Substitutions in a nanobody against a cyclophilin-like protein

The target is a cyclophilin-like domain-containing protein from Eubacteriales.

Target sequence: MADNQIRVTVGSSSFIVNLEDNETAKALREMLADEDLTISASNYGGFEKVCQLGKTLPRNDNQITTEAGDVMLYSGNQIVFFYGANSWSYTKIGKVEASSIEELENVLSGSETEVILSLK

Starting nanobody, numbered sequentially along the chain: EVQLVESGGGLVQAGGSLRLSCAASGFTVSSYNMGWYRQAPGKQRVVVASIFSFGITSYPDSVKGRFTISRDNAKNTVYLQMNSLKPEDTAVYYCAKHDGPHDDSIHWGQGTQVTVSS

Backbone model:
Amino acid sequence: MADNQIRVTVGSSSFIVNLEDNETAKALREMLADEDLTISASNYGGFEKVCQLGKTLPRNDNQITTEAGDVMLYSGNQIVFFYGANSWSYTKIGKVEASSIEELENVLSGSETEVILSLK
Amino acid sequence: EVQLVESGGGLVQAGGSLRLSCAASGFTVSSYNMGWYRQAPGKQRVVVASIFSFGITSYPDSVKGRFTISRDNAKNTVYLQMNSLKPEDTAVYYCAKHDGPHDDSIHWGQGTQVTVSS
Repeated sequence: MADNQIRVTVGSSSFIVNLEDNETAKALREMLADEDLTISASNYGGFEKVCQLGKTLPRNDNQITTEAGDVMLYSGNQIVFFYGANSWSYTKIGKVEASSIEELENVLSGSETEVILSLK
Repeated sequence: EVQLVESGGGLVQAGGSLRLSCAASGFTVSSYNMGWYRQAPGKQRVVVASIFSFGITSYPDSVKGRFTISRDNAKNTVYLQMNSLKPEDTAVYYCAKHDGPHDDSIHWGQGTQVTVSS
């Protein structure tokens, strides 16, 4: 797996995220180098899955209207996986690999309450 | 008290048009993300139109080009113009107010039935 990629696992499905070249994505990757993260998640609005990180990452927020595949940091402490559109202040973490975007709603909109982030 | 009252649903032939209205009270529609959702029997409620800050709008591919969300701030009302209706557009349509960005509540209207016959 490339140095700018992470794996996201939801239930029995997984997908790859291509990370942004920014301080937020670097900090996340450093956390994952120590250990995989299993984080609590919930759906919101029919367009996103919200994961509570339990820690604060560096943030550089901008007003963004999202699209499917976007991965954003909200409020420094929530990682949000989009399968639709919302418009708020976010720091971009990365983008889901293009080959996975068409199935992303099926993967993310279910009732799973945990998401696993890993480098492997 | 937040209230959302939908109207304008009904029976329409395929290819036809309907305009739904959502009269809002207890808040100012321009201050919140607003949306239209639909729910067909046995299906999940899904978003079909959103209107955000600064008037930015968004639509899923299934309705893009056919549906238009708008608002009239003087009447505190949100609209959904539905054109080129198809039988698969048959559903109960709901107006939604998002209280905030994430994990916050969504206020729903009671819904208005749209039935598109072939």

All structures and outcomes described here are computed predictions, not laboratory measurements.

The first trial pairs Ile56Phe with His98Asp in the binder, and the thing to know is that the pair greatly weakens the predicted interaction. Ile56, in CDR2, only grazes target Thr65, while His98, in CDR3, hydrogen-bonds to target Tyr44 and rests against it and Phe47. A short, charged aspartate may suit those aromatic rings poorly, but the variant has no reliable pose to inspect. The starting design remains the running best.

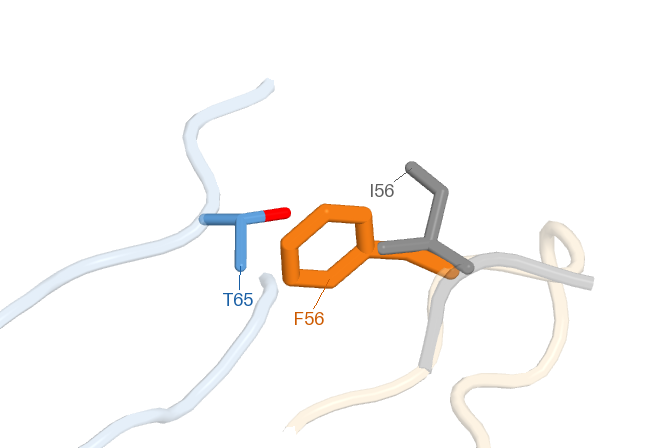
Ile56Phe near target Thr65, with the old side chain in gray, the new one in orange and the target in blue. These views use one predicted model apiece and draw its polar contacts as dashes; the discussion ignores those that don't recur across predictions.

Judged against the running best, the Asn33Asp and Ile106Arg variant has a much looser predicted hold. Asn33, in CDR1, hydrogen-bonds to target Asn86 and the Ser87 backbone, and Ile106, in CDR3, lies against target Tyr44. Aspartate lacks the amide's hydrogen-bond donor, and arginine puts a charge at a nonpolar contact. Either could explain why no clear binding geometry emerges.

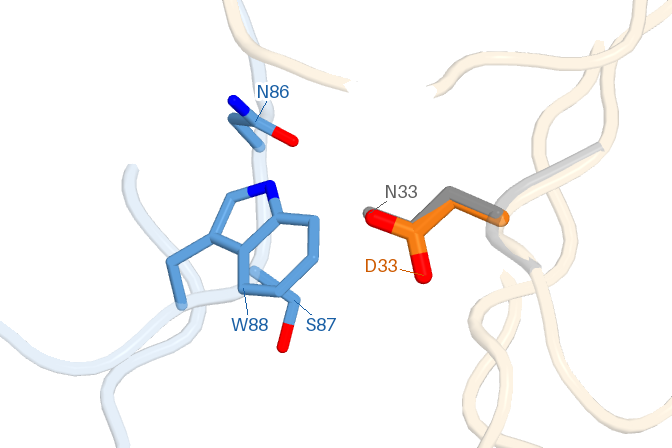
Asn33Asp with target Asn86, Ser87 and Trp88.

With Phe52Thr and Pro101Ile, interaction with the target is expected to be strongly disfavoured. Phe52, in CDR2, covers target Thr65, Ala85, Asn86 and Ser87. Pro101, in CDR3, meets target Tyr74 and Trp88, and its backbone hydrogen-bonds to target Asn86. The variant cannot be placed with confidence, perhaps because threonine covers less surface and isoleucine lacks proline's backbone restraint.

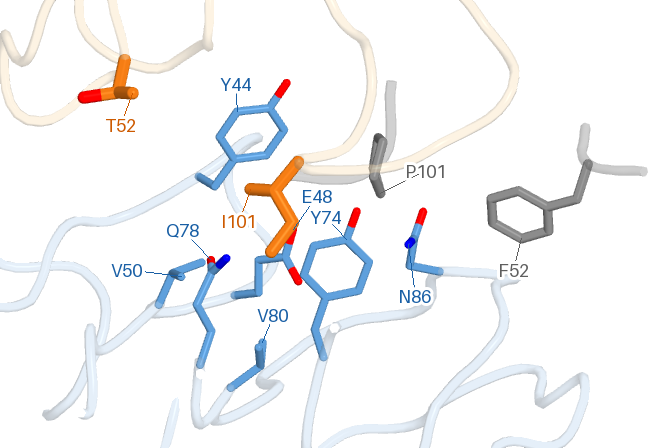
Pro101Ile and Phe52Thr, with target residues including Tyr44, Tyr74 and Asn86.

The next trial makes His98Asn and Asp103Arg, and the computed consequence for complex formation is a large loss. Asparagine can hydrogen-bond but has no ring to lay against target Tyr44 and Phe47. In CDR3, Asp103 only brushes target Tyr44, Gln52 and Gln78, and arginine reverses its charge while adding length. Without a dependable pose, neither substitution can be singled out.

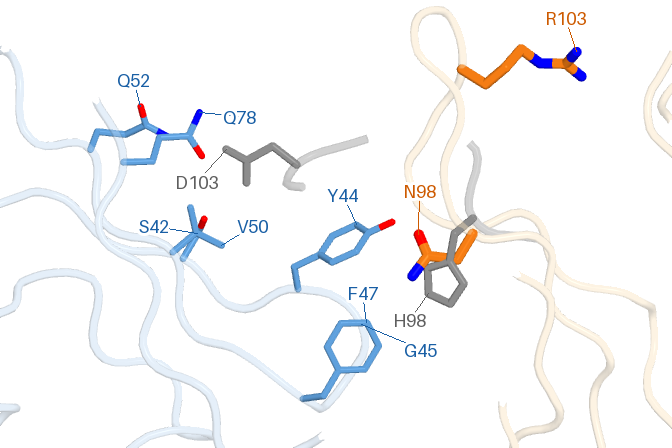
His98Asn and Asp103Arg, with target residues including Tyr44, Phe47 and Gln78.

When the binder is modified through Gly100Tyr and Ile106Gly, its predicted affinity falls sharply. The backbone of Gly100, in CDR3, hydrogen-bonds to target Tyr44, the same residue that binder Ile106 leans on. Tyrosine may crowd the loop, while glycine at 106 removes a packing side chain altogether. The variant finds no settled position.

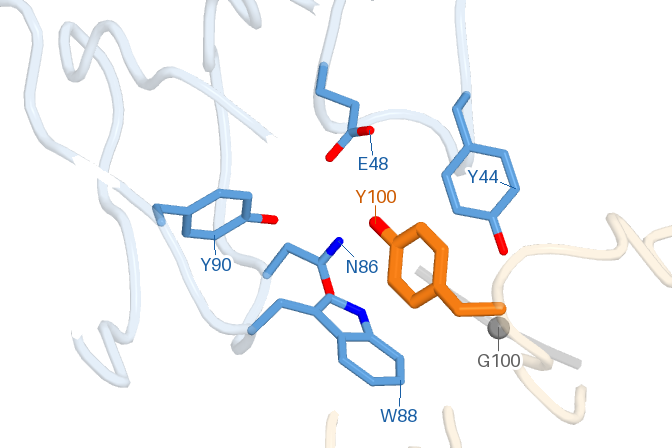
Gly100Tyr, with target residues including Tyr44, Trp88 and Tyr90.

The thing to know about Pro101Ala with His102Ala is that modelled binding becomes far weaker. His102, in CDR3, hydrogen-bonds to target Glu48 and Tyr90 and nestles among them, Val50, Tyr74 and Val80. Alanine can neither fill that space nor make those bonds, and losing the adjacent proline probably loosens the loop. No convincing complex results.

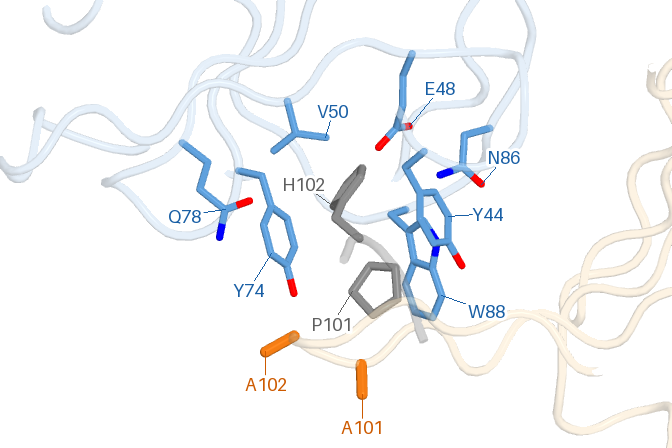
His102Ala and Pro101Ala, with target residues including Glu48, Tyr74 and Trp88.

Compared with the running best, the His98Asn and Asp103Glu variant is predicted to grip far more loosely. Glutamate keeps the charge at the lightly engaged position 103, yet the pose is again uncertain. Asparagine at 98 has now fared badly with different partners, which suggests, without isolating it, that it is a poor replacement beside target Tyr44 and Phe47.

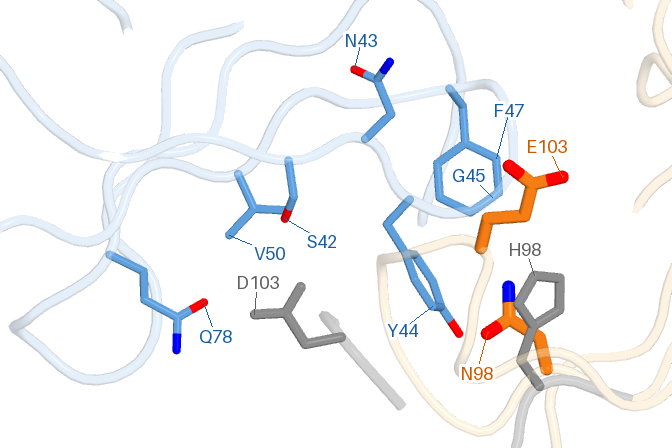
His98Asn and Asp103Glu, with target residues including Tyr44, Phe47 and Gln78.

Under Pro101Gly and His102Arg, binding is predicted to be heavily disfavoured. Glycine makes the backbone flexible where proline met target Tyr74 and Trp88. Arginine could in principle pair with target Glu48, but may be too long for the space histidine occupies. The variant has no trustworthy pose, so a complementary charge is not enough in this pairing.

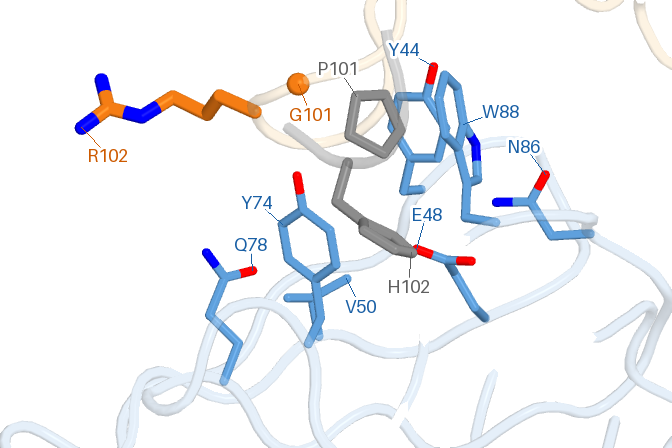
His102Arg and Pro101Gly, with target residues including Glu48, Tyr74 and Trp88.

For Phe52Tyr with His98Lys, the predicted consequence is a large loss in complex formation. Tyrosine adds a hydroxyl to the ring lying over target Thr65 and Ala85 to Ser87, and lysine brings a flexible, charged chain toward target Tyr44 and Phe47. The new contacts are unresolved, so the milder-looking tyrosine can be neither blamed nor cleared.

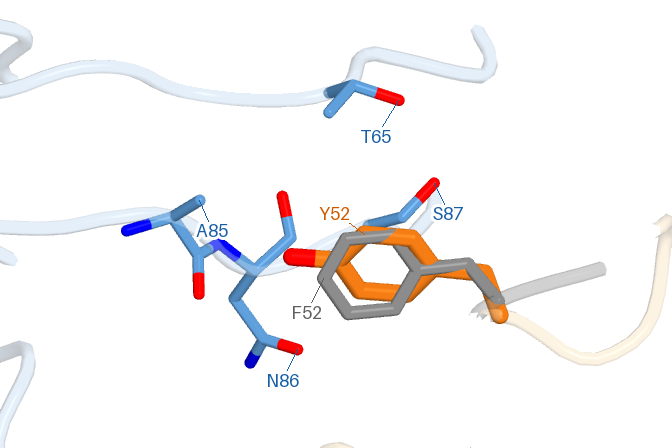
Phe52Tyr with target Thr65, Ala85, Asn86 and Ser87.

Through Phe52Leu and Pro101Gly, the binder's computed affinity drops steeply. Leucine stays hydrophobic but offers no flat face to the target surface around Ala85, and glycine gives up the proline ring beside target Tyr74 and Trp88. Poorer shape matching or a floppier loop could account for the lack of a defined pose.

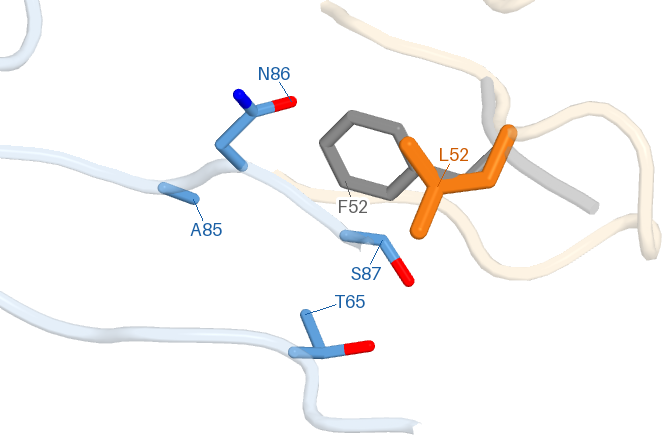
Phe52Leu with target Thr65, Ala85, Asn86 and Ser87.

What matters about Asn33Tyr with Ile106Val is that the predicted interaction weakens greatly. Tyrosine is probably too bulky to reproduce asparagine's hydrogen bonds to target Asn86 and Ser87, while valine has less reach toward target Tyr44. The variant's placement is unreliable, and the starting design is still the running best.

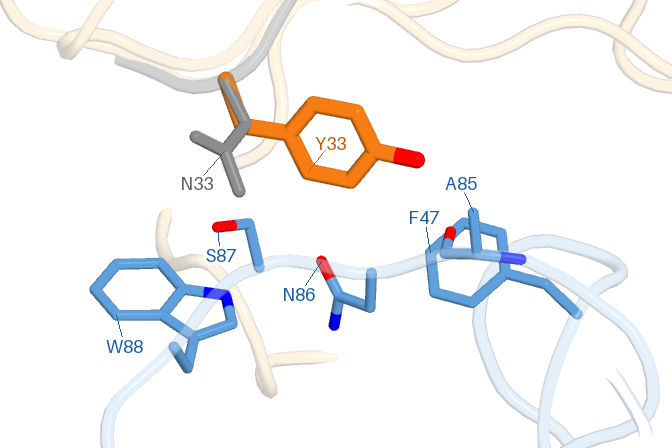
Asn33Tyr, with target residues including Asn86, Ser87 and Trp88.

Judged against the running best, the Phe52Gln and Pro101Trp variant's modelled hold is much looser. Glutamine replaces the ring over target Thr65 and Ala85 with a flexible polar chain. Tryptophan might seem a good partner for target Tyr74 and Trp88, but it needs far more room than proline, which may be why no credible arrangement appears.

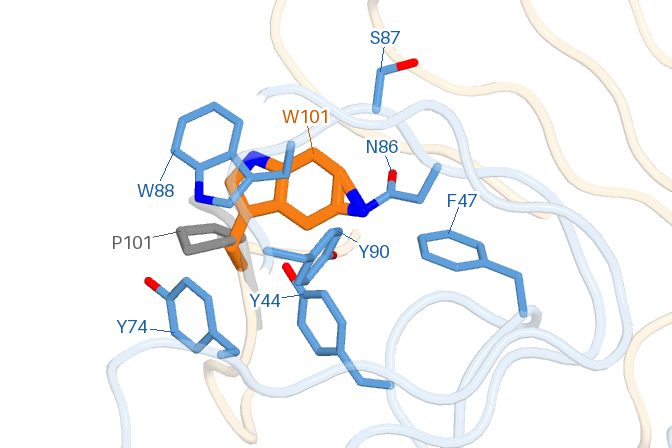
Pro101Trp, with target residues including Tyr74, Asn86 and Trp88.

With Phe54Asn and His98Gln, interaction with the target is expected to be favoured. Phe54, in CDR2, had no lasting contact, whereas Asn54 lightly touches target Thr65 and Ser87. Where His98 engaged target Tyr44 and Phe47, Gln98 hydrogen-bonds to target Asn86 and lies against Trp88. Glutamine is longer than asparagine or aspartate and, unlike lysine, neutral, which may let it take this role, although both substitutions share the credit.

The binder also shifts. Its Gln44 gains a hydrogen bond to the target Asn43 backbone, and its Val46 meets target Gly45 and Gly46. It loses the bonds from Asn33 to target Asn86 and from framework Tyr37 to target Gly45, along with His102's packing against target Glu48. This variant becomes the running best.

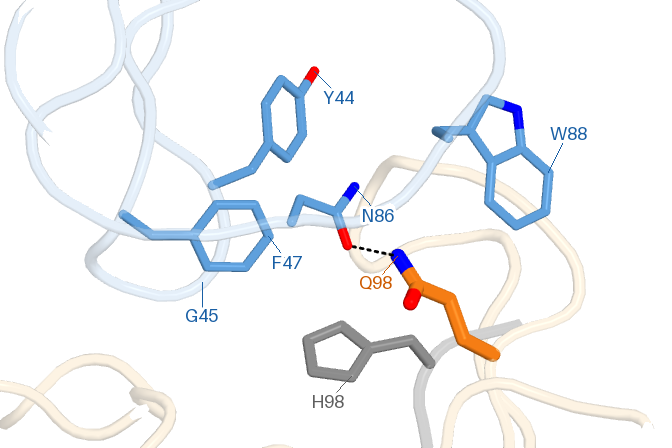
His98Gln, with target residues including Tyr44, Phe47, Asn86 and Trp88.

The next trial makes Ser58Ala and Gly100Met, and the computed consequence for complex formation is a gain. Position 58, in CDR2, just grazes target Ala85 before and after. Gly100 only skimmed target Trp88, but methionine packs against it, and a pliable nonpolar chain on an indole ring is a plausible source of the improvement.

Binder Asn33 and Tyr37 recover their lost hydrogen bonds and Asn54 gains one to target Ser87, while the recent contacts of binder Gln44 and Val46 disappear. Both substitutions are carried forward.

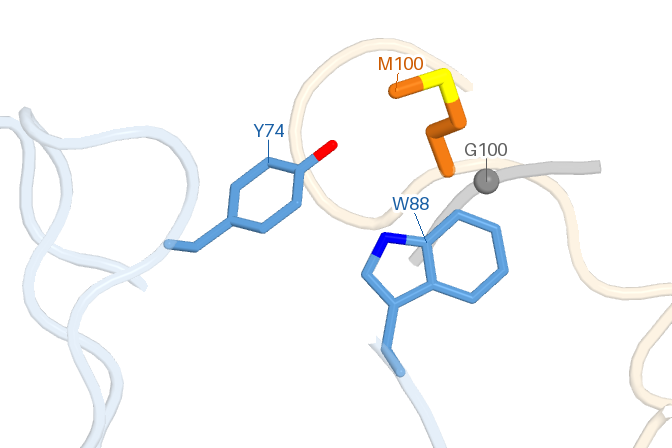
Gly100Met with target Tyr74 and Trp88.

When the binder is modified through Asp99Leu and Ile106Asn, its predicted affinity falls a long way. Both sit in CDR3 near target Tyr44, which Asp99 hardly touches and Ile106 packs against. Polar asparagine likely makes a poorer partner for that ring, and leucine at 99 does not rescue the pair. The pose becomes uncertain, and neither substitution is kept.

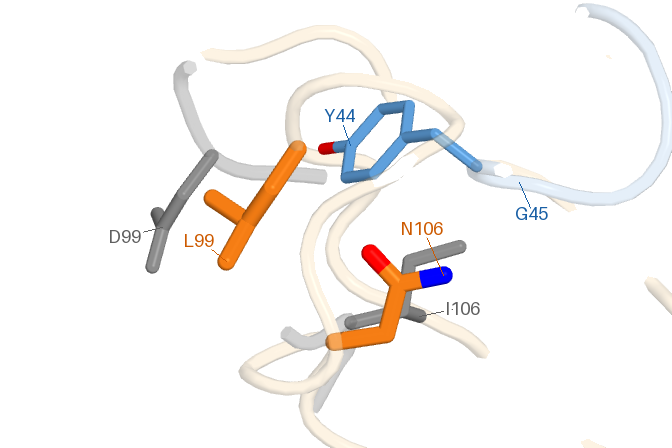
Ile106Asn and Asp99Leu with target Tyr44 and Gly45.

The thing to know about Asp103Leu with Asp104Glu is that the pair greatly strengthens the predicted interaction. In the running best, Asp103 has no steady contact, but leucine settles against target Tyr44, Val50 and Tyr74, a patch well suited to a hydrophobic side chain. Its CDR3 neighbour at 104 only brushes target Tyr44 as either acid, so leucine is the likelier contributor, though it is not tested alone.

Binder His102 also gains packing with target Tyr44 and Trp88 and a backbone hydrogen bond to Tyr74. Binder Gln98 stops packing against target Tyr44, as does Pro101 against target Trp88. Both substitutions join the running best.

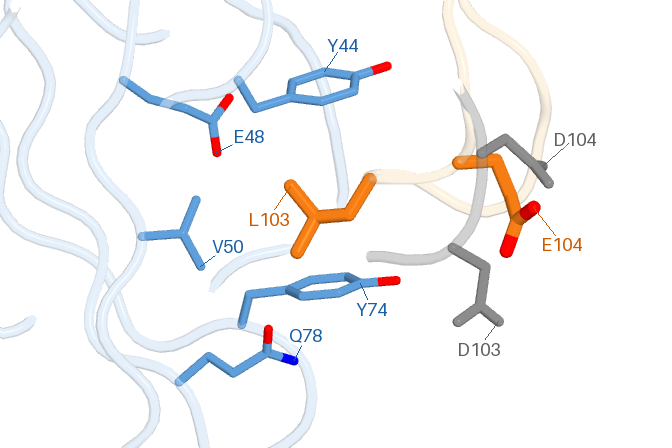
Asp103Leu and Asp104Glu, with target residues including Tyr44, Val50 and Tyr74.

Set beside the running best, the Ala58Glu and Ser105Met variant has a far looser predicted hold. Ala58 makes only slight contact with target Ala85, as does Ser105, in CDR3, with target Tyr44. Both replacements are larger, but such marginal contacts do not explain why the variant lacks a reliable pose. It is set aside.

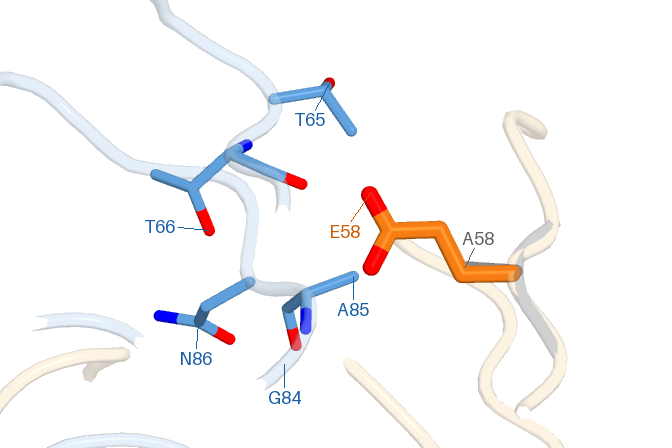
Ala58Glu, with target residues including Thr65, Ala85 and Asn86.

Under His102Tyr and Leu103Ile, binding is predicted to be strongly disfavoured. Tyr102 keeps the hydrogen bonds to target Glu48 and Tyr90 and packs against Tyr44, Glu48 and Tyr74, but loses the packing with target Trp88 and Tyr90 and the backbone bond to Tyr74. Ile103 makes no steady contact, and renewed packing of binder Gln98 against target Tyr44 does not compensate. Shape appears to matter here, since tyrosine is larger than histidine and isoleucine branches closer to the backbone than leucine. The running best is unchanged.

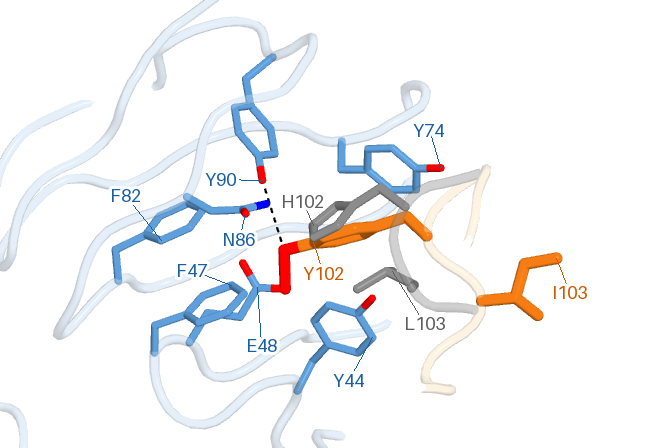
His102Tyr and Leu103Ile, with target residues including Tyr44, Glu48, Tyr74 and Tyr90.

For Met100Gly with Glu104Asp, the predicted consequence is a large loss in complex formation. Both restore starting residues, and the variant cannot be confidently positioned even with Leu103 present. Because Glu104 only skims target Tyr44, removing methionine from target Trp88 is the more plausible cause. Neither reversal is kept.

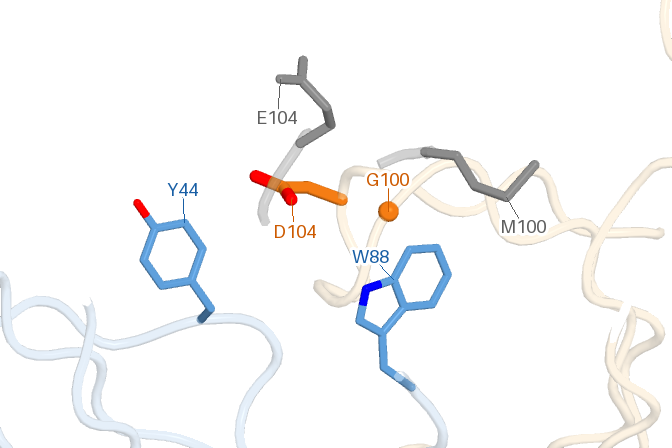
Met100Gly and Glu104Asp with target Tyr44 and Trp88.

The best design overall carries Phe54Asn, Ser58Ala, His98Gln, Gly100Met, Asp103Leu and Asp104Glu. It is predicted to bind far better than the starting nanobody, with a confidently modelled interface.

Final sequence: EVQLVESGGGLVQAGGSLRLSCAASGFTVSSYNMGWYRQAPGKQRVVVASIFSNGITAYPDSVKGRFTISRDNAKNTVYLQMNSLKPEDTAVYYCAKQDMPHLESIHWGQGTQVTVSS

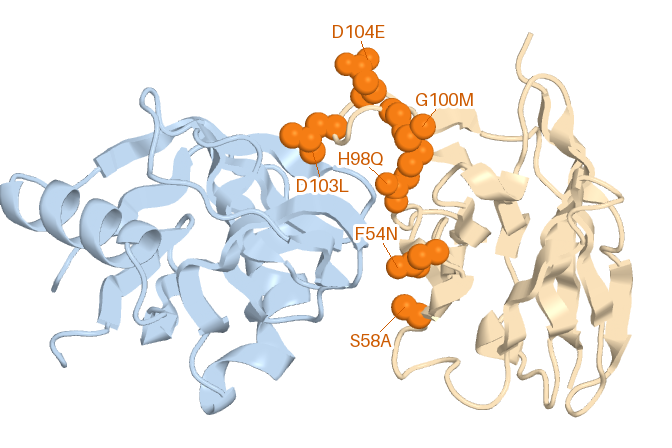
The whole final complex, with the target in pale blue, the binder in pale orange and side chains that differ from the start as orange spheres.

Against this target, the predictions favour a CDR3 that fits nonpolar side chains to an aromatic-rich surface: methionine at 100 on target Trp88, leucine at 103 among target Tyr44, Val50 and Tyr74, and isoleucine at 106 on target Tyr44. At 102 they favour histidine, whose compact ring packs among the target's aromatics while hydrogen-bonding to its Glu48 and Tyr90. Around this core, neutral amides at binder positions 33 and 98 bond to target Asn86, Phe52 covers target Thr65 and Ala85 to Ser87, and framework Tyr37 engages target Gly45.

The predictions disfavour variants that put a charge at binder positions 33, 58, 98 or 106, shorten the side chain at 106, or replace Phe52, Pro101 or His102, and even the conservative-looking pair at 102 and 103 fares badly. Since every trial changes two residues, these preferences are inferences. Together they point toward keeping the anchoring contacts and giving loosely engaged CDR3 positions hydrophobic side chains shaped to the nearby target surface.